Designing a helical minibinder against a bacterial PTS EIIA domain

The target is a bacterial PTS EIIA type-2 domain-containing protein, and the sequence used here may be just one domain of it. The site spans helices, strands and loops, with a mixture of hydrophobic, polar and charged side chains.

Target sequence: MVEAKGGANFAPRPLGGWGMIRKAFGPKPEMTVATELIDRIDPQLMVPNLQSGDRLGAIKELVDRMHEAGWVDDSLSFLQSVLVREDLESTVVTEGVAFPHARSHAVKRLGAAVGVSRQGVRFGDQGEPVHVVCLLGAPTSNSDDYLPLLARVSQTFDDRAFQECLLECSSSEHMYRAIRAAL

Starting binder sequence: QRRRNRRQIRRLARLYKPLQRIYRRLVASGHSHHNHRILRFIRFMLRAVRERMVELEEEEEEEERRERRRRR

Co-folded model of the target and the binder:
């Protein structure tokens, strides 16, 4: 549980759109703590310099990183699940950011791998390059938690200043600290 | 197993409807330009919730086929 700092006694505002979303997807005090979200990222899953300029290559780099870190045991199976899902509906919903994701038997731990490309990745058929790719993998045995993770990372990464911060990160550790602080 | 999947589908449907209402309210307000970021997010989440519901429905159909094969 993250405790709010501040003793000001203000009448609460009516919930705006973001407030309603946070209430619907936020952790419950008795069931979820901030530590659980932090456990979904790891420095090994951060790639500050994606090499590929296209969707397949960028996702493959991230899948391979998850495999090397022990989060995925069958990288080809997971890669195919992610690509099939992306072909059905694009996950480029924020300018410059994509959120490829899949639930797969090949995934051992729910988590997110994040890659940055300063040159950009052609992620869709249309238009602008993607500079931040956030790949989520969820096991088939525990899928209840991936929607809150997806909502939280989407909200966090839909912030131009934060995207620029990630573009300036030079190491996996720097990326991890920035993302950890923002979640 | 079927009971767990049905509970999850019901939970997801209860989440989907409020998101749709939020979306429609923000569009109807006439402030779509000021709200474009949150509207993109809601569309993205509606897709993600729908995808999850479809996955659960497919799992339920596969389990029914497996049970029918065992009973034959």
């Amino acid at each position: 549980m993250v405790e709010a700092k501040g003793g000001a006694n203000f009448a609460p505002r009516p919930l705006g759109g973001w407030g309603m979303i946070r209430k619907a997807f936020g952790p419950k005090p008795e069931m979820t703590v901030a530590t659980e979200l932090i456990d979904r990222i790891d420095p090994q899953l951060m790639v500050p310099n994606l090499q590929s300029g296209d969707r397949l290559g960028a996702i493959k780099e991230l899948v391979d990183r998850m495999h090397e870190a022990g989060w995925v045991d069958d990288s080809l199976s997971f890669l195919q699940s992610v690509l099939v899902r992306e072909d059905l509906e694009s996950t480029v919903v924020t300018e410059g950011v994509a959120f490829p994701h899949a639930r797969s038997h090949a995934v051992k731990r729910l988590g997110a791998a994040v890659g940055v490309s300063r040159q950009g990745v052609r992620f869709g058929d249309q238009g602008e390059p993607v500079h931040v790719v956030c790949l989520l993998g969820a096991p088939t045995s525990n899928s209840d938690d991936y929607l809150p993770l997806l909502a939280r990372v989407s909200q966090t990464f839909d912030d131009r200043a934060f995207q620029e911060c990630l573009l300036e990160c030079s190491s996996s550790e720097h990326m991890y600290r920035a993302i950890r602080a923002a979640l | 197993q079927r009971r767990r999947n049905r509970r999850q589908i019901r939970r997801l449907a209860r989440l989907y409807k409020p998101l749709q209402r939020i979306y429609r309210r923000l569009v109807a307000s006439g402030h779509s330009h000021h709200n474009h970021r949150i509207l993109r997010f809601i569309r993205f989440m509606l897709r993600a919730v729908r995808e999850r519901m479809v996955e659960l429905e497919e799992e339920e159909e596969e389990e029914e086929r497996r049970e029918r094969r065992r009973r034959r």

Every structure and outcome described here is computed, and none rests on a binding measurement. The binder has 72 residues, and its starting version has no reliably modelled position on the target. All mutations are in the binder. Each mutant is built on, and compared with, the best design so far, called the reference.

R52Q changes an arginine in the binder's second helix, whose contacts in the starting design cannot be assigned. Predicted binding is greatly improved, and this mutant becomes the reference. Gln52 lies against target Arg103 and Leu147. An arginine here would probably be repelled by target Arg103, whereas glutamine is polar without carrying a charge.

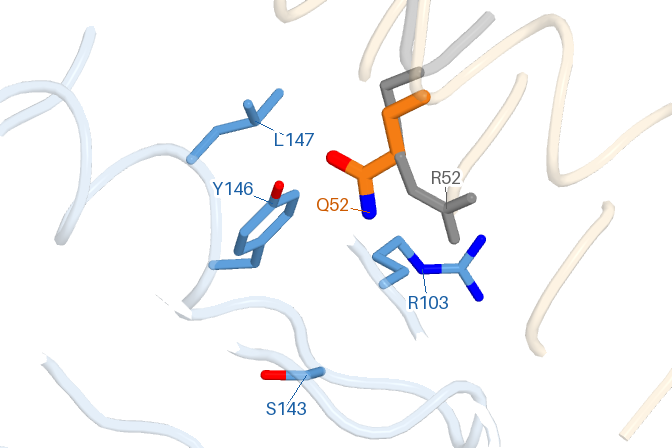
R52Q beside target Arg103, Ser143, Tyr146 and Leu147, with the old side chain in gray, the new one in orange and target residues in blue. Dashes in these pictures mark polar contacts in a single prediction; the text follows the consensus of the predictions, so the two can differ.

Q8L/E51D alters a residue in each helix. Gln8 only grazes target Ser143 and Asp144, while Glu51 packs and forms a salt bridge with target Arg85 and hydrogen bonds to target His101. The modelled interaction gets stronger, and both mutations are kept. Leu8 just reaches target Asp144, and the shorter Asp51 retains only the salt bridge. Some packing on target Ile21 and Asp158 is also lost, and binder Arg47 now sits near the like-charged target Arg85, so the contacts do not explain the gain.

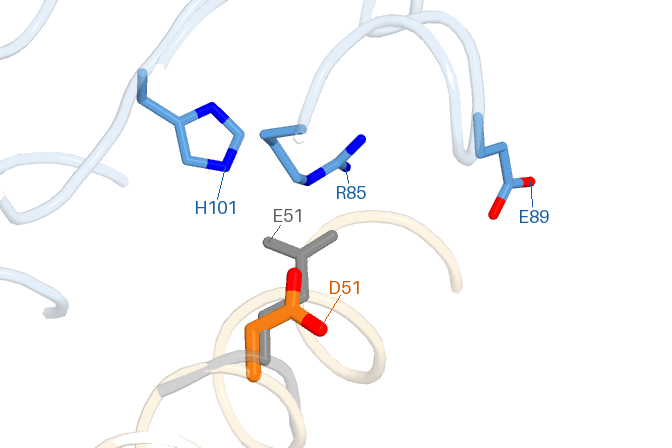
E51D with target Arg85, Glu89 and His101.

In P18G/I22V/I42A/F44M, the outgoing Pro18 has no lasting contact, Ile22 rests on target Met20, and Ile42 brushes target Gly17 and Ile21. Phe44 lies on target Thr91, Val93, His101 and Leu150. Predicted binding is improved, and all four mutations enter the reference. Met44 keeps the partners of phenylalanine and adds target Phe99, while Val22 stays on target Met20, and Gly18 and Ala42 touch only lightly. Binder Leu15, Leu19 and Leu26 gain packing on target Leu147, Ala24 and Met20 respectively, though the Asp51 salt bridge is among the contacts lost. Flexible methionine may fit better, or the first helix may settle closer, but no single mutation can be credited.

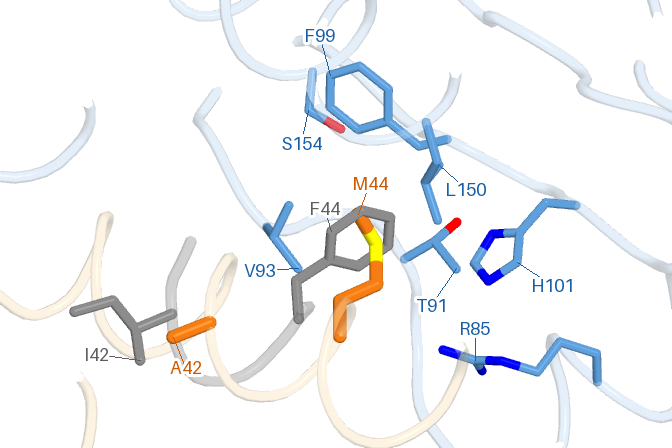
F44M and I42A with target Arg85, Thr91, Val93, Phe99, His101, Leu150 and Ser154.

N5I/R25E replaces Asn5, which makes no consistent contact, and Arg25, which skims target Met20. Predicted binding is essentially unchanged, so the reference stays. Ile5 finds no partner either, and Glu25 packs on target Met20. The salt bridge from binder Arg4 to target Asp144 disappears, as does the contact of binder Leu15 with target Leu147. Both mutated positions seem peripheral.

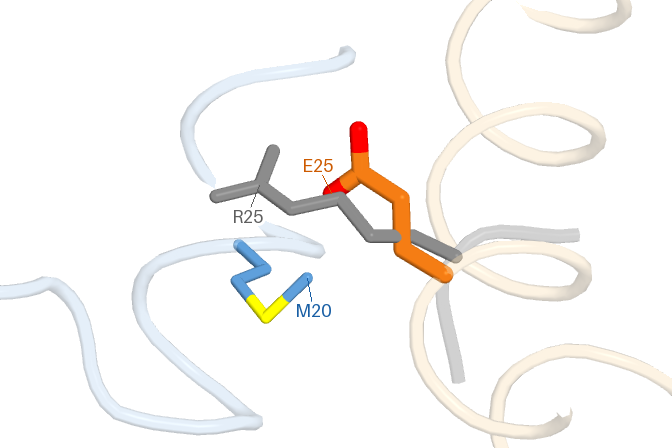
R25E next to target Met20.

N5I/I38H combines the same change at Asn5 with one at Ile38, which covers target Gly17 and Trp18. The modelled interaction holds about steady, and the mutant is set aside. His38 covers the same residues, suggesting that this spot accepts a more polar ring. The Arg4 salt bridge is again lost without evident cost.

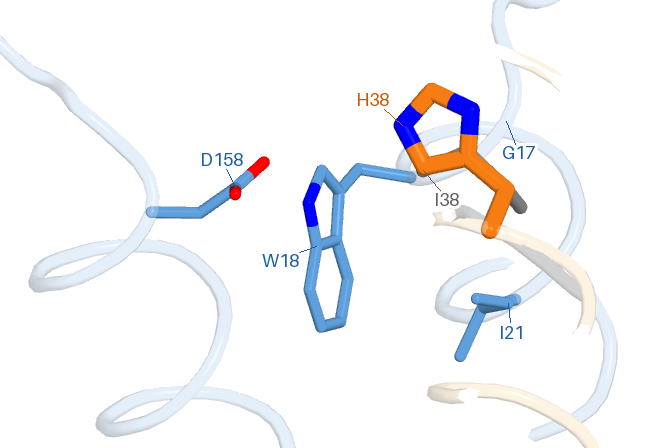
I38H with target Gly17, Trp18, Ile21 and Asp158.

Q52F/E59N returns to Gln52, which in the reference leans on target Arg103 and hydrogen bonds to the backbone of target Ser143. Glu59 makes only glancing contact with target Thr140. There is no appreciable change in predicted binding, and neither mutation is kept. Phe52 packs on target Arg103, Ser143 and Leu147, Asn59 has no regular partner, and the Arg4 salt bridge drops out. Added packing may offset the missing hydrogen bond, which fits the idea that the earlier gain came from removing a positive charge.

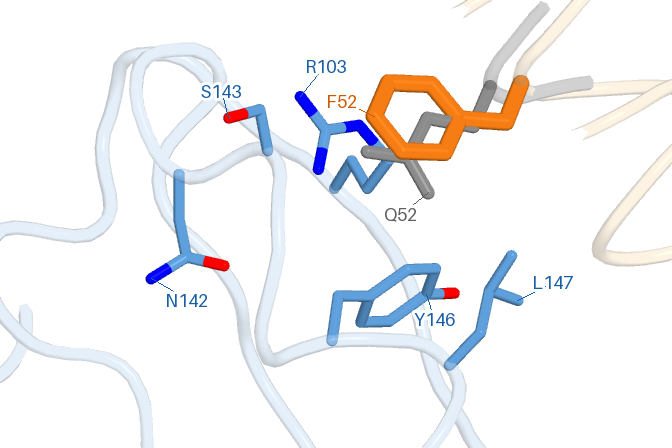
Q52F with target Arg103, Asn142, Ser143, Tyr146 and Leu147.

V49L adds one carbon to a valine that sits against target Leu147. Predicted binding is sharply reduced, and Val49 stays. Leu49 reaches target Phe25 as well as Leu147, but binder Leu15 loses its packing on target Leu147, and binder Arg43 its packing on target Glu89. The longer side chain probably crowds a tight space and disturbs the way the helices sit.

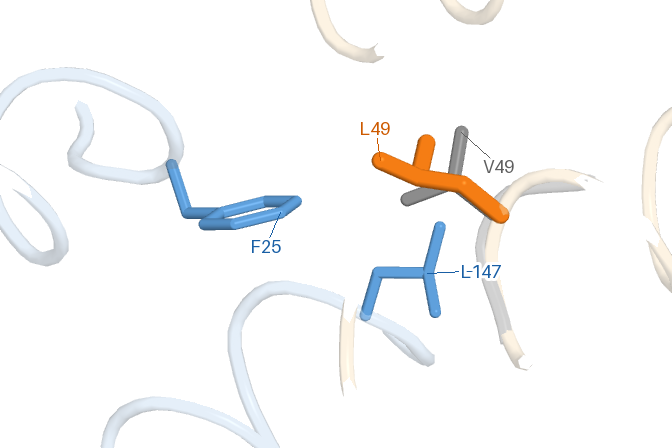
V49L with target Phe25 and Leu147.

R25E/F41L/R43S/E55K involves the lightly touching Arg25 and also Phe41, which spreads over target Trp18, Val93, Thr94, Phe99, Ser154 and Asp158. Arg43 and Glu55 form salt bridges with target Glu89 and Arg103 respectively. The modelled interaction gets far weaker, and the mutant is dropped. It no longer takes up a dependable position, so there are no new contacts to describe. Placing lysine near target Arg103 is a plausible cause, as is losing the salt bridges, although the effects cannot be separated.

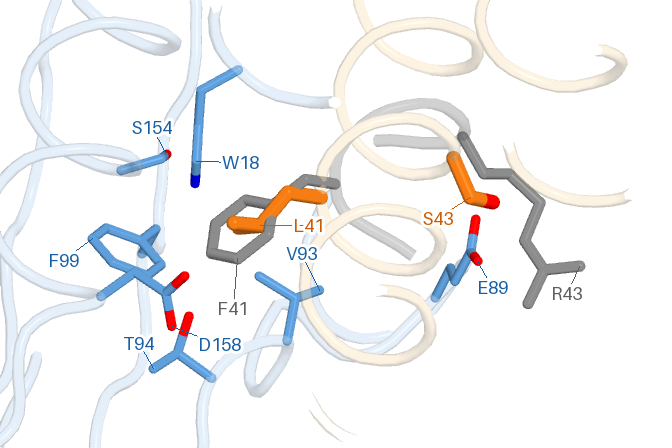
F41L and R43S with target Trp18, Glu89, Val93, Thr94, Phe99, Ser154 and Asp158.

M45S replaces a methionine nestled among target Phe25, Leu147, Leu150 and Ala151. This mutation alone greatly reduces predicted binding and is discarded. With Ser45, the binder cannot be placed on the target with any confidence. A small polar side chain presumably leaves this hydrophobic patch unfilled, removing an anchor.

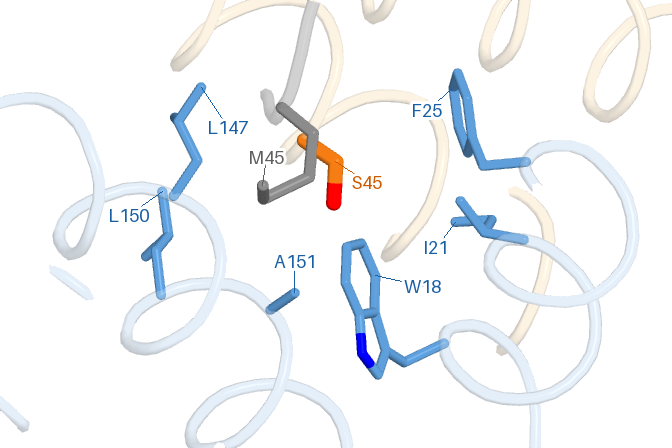
M45S with target Trp18, Ile21, Phe25, Leu147, Leu150 and Ala151.

R11S/R40V/Q52N/E55I changes Arg11, which grazes target Asp144, and Arg40, which packs on target Val93 and hydrogen bonds to its backbone. It also changes Gln52 and Glu55, both partners of target Arg103. The result is a much weaker modelled interaction, and the reference stands. Ser11 loses contact, and Val40 only brushes target Val92. Asn52 hydrogen bonds to target Arg103 and touches Leu147, while Ile55 packs on target Arg103 without a charge to pair with it. Packing by binder Leu15, Phe41 and Met44 also thins. Losing the backbone hydrogen bonds and the salt bridge together may loosen the whole interface.

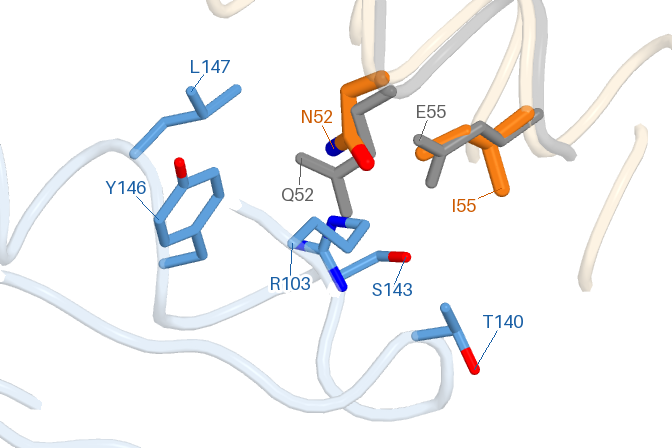
Q52N and E55I with target Arg103, Thr140, Ser143, Tyr146 and Leu147.

E55D shortens the acidic side chain that pairs with target Arg103. Predicted binding stays about level, and Glu55 is retained. Asp55 makes the same salt bridge, though binder Arg43 packs less on target Glu89. Given that lysine and isoleucine here both appear in much poorer mutants, charge probably matters more than length.

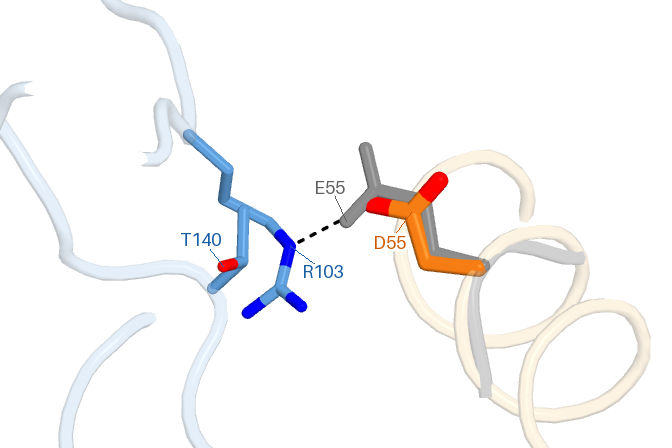
E55D with target Arg103 and Thr140.

L15T/I38F/M45L/R47H replaces Leu15, which touches target Ala24, Phe25 and Leu147, along with Ile38 over target Gly17 and Trp18 and Met45 in its hydrophobic patch. Arg47 forms a salt bridge with target Glu89 while lying against target Arg85. The modelled interaction is about as strong as before, and the mutations are not adopted. Thr15 touches only target Phe25, and Phe38 keeps the contacts of isoleucine. Leu45 still packs on target Phe25, Leu150 and Ala151, so a sizeable hydrophobic residue appears sufficient there. His47 hydrogen bonds to target Glu89, perhaps trading the salt bridge for relief from repulsion.

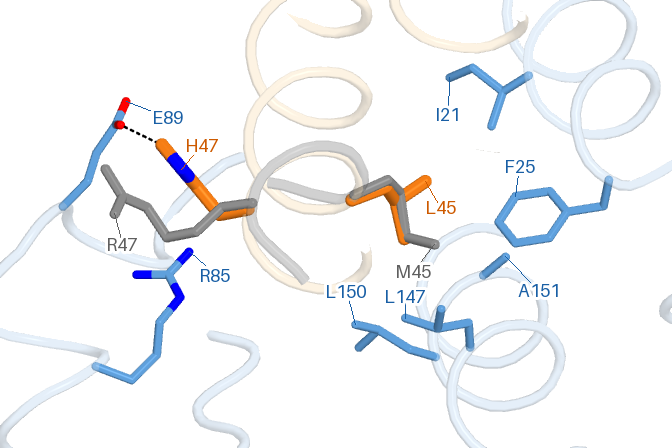
M45L and R47H with target Ile21, Phe25, Arg85, Glu89, Leu147, Leu150 and Ala151.

A42I/R43K restores isoleucine where Ala42 just reaches target Ile21, and swaps the arginine paired with target Glu89. Predicted binding hardly moves, leaving the reference in place. Ile42 packs on target Ile21, and Lys43 preserves the salt bridge. Either positive residue seems to serve at position 43, and extra bulk at 42 brings no visible benefit.

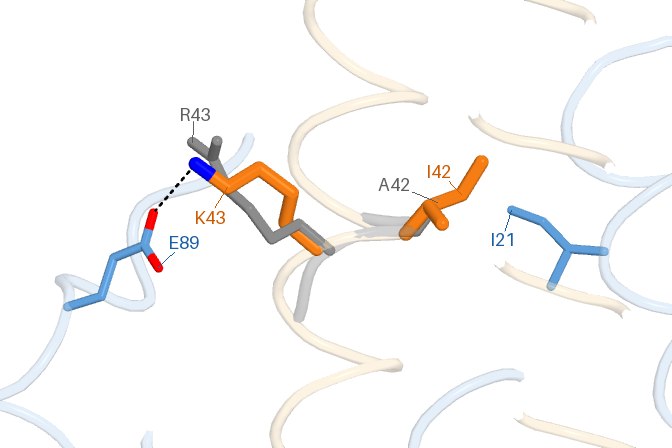
R43K and A42I with target Ile21 and Glu89.

L15F/V22D/L26I/I38V changes Leu15 on target Ala24, Phe25 and Leu147, Val22 and Leu26 on target Met20, and Ile38 on target Gly17 and Trp18. Predicted binding is reduced by a wide margin, and none of these is kept. Phe15 misses target Leu147 and Val38 misses target Trp18, while Asp22 and Ile26 remain on target Met20. Binder Arg40 loses its backbone hydrogen bond, and packing shifts elsewhere. A charge pressed against methionine and poorer cover of the tryptophan are both possible causes.

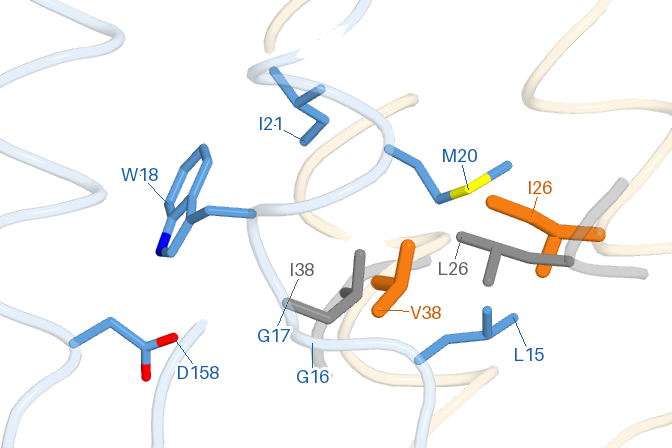
I38V and L26I with target Leu15, Gly16, Gly17, Trp18, Met20, Ile21 and Asp158.

F41V shrinks the ring that spans target Trp18, Val93, Thr94, Phe99, Ser154 and Asp158. The modelled interaction is effectively unchanged, and Phe41 remains. Val41 keeps target Trp18, Val93 and Ser154 and picks up Ile21. The ring's wide reach therefore seems dispensable, which makes F41L a less likely explanation for the earlier loss.

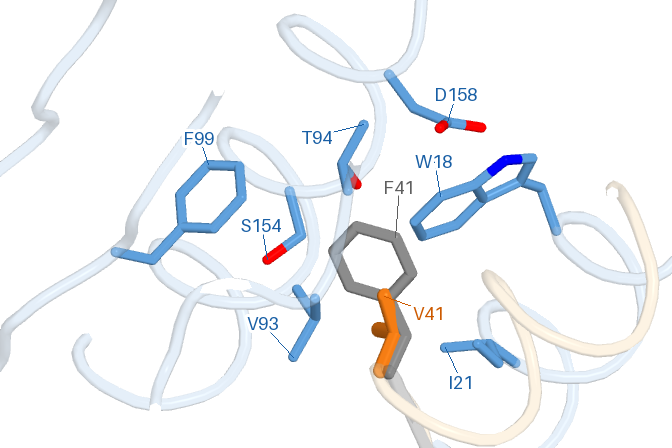
F41V with target Trp18, Ile21, Val93, Thr94, Phe99, Ser154 and Asp158.

The best design overall carries Q8L/P18G/I22V/I42A/F44M/E51D/R52Q. Its predicted binding is greatly improved over the start, and its interface is modelled with confidence.

Final binder sequence: QRRRNRRLIRRLARLYKGLQRVYRRLVASGHSHHNHRILRFARMMLRAVRDQMVELEEEEEEEERRERRRRR

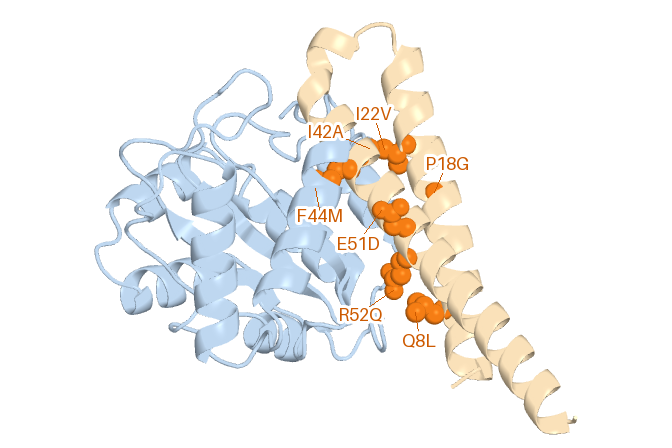
The whole final complex, with the target in pale blue, the binder in pale orange and side chains that differ from the start as orange spheres.

The predictions favor an interface carried mainly by the binder's second helix. Position 45 needs a substantial hydrophobic side chain, methionine or apparently leucine, against target Phe25, Leu150 and Ala151. Position 49 suits a compact valine on target Leu147. Methionine at 44 and phenylalanine or valine at 41 continue the packing around target Val93, while isoleucine, histidine or phenylalanine at 38 covers target Trp18. From the first helix, hydrophobic residues at 15, 19, 22 and 26 lie along target Met20, Ile21, Ala24 and Phe25.

Around this core, the predictions favor a neutral residue at binder position 52 and an acidic one at 55 facing target Arg103, a positive residue at 43 for target Glu89, and Arg40 for the backbone of target Val93. The clearest choices to avoid are arginine at 52, serine at 45 and leucine at 49. Lysine at 55 and aspartate at 22 are also suspect, though each is seen only alongside other mutations.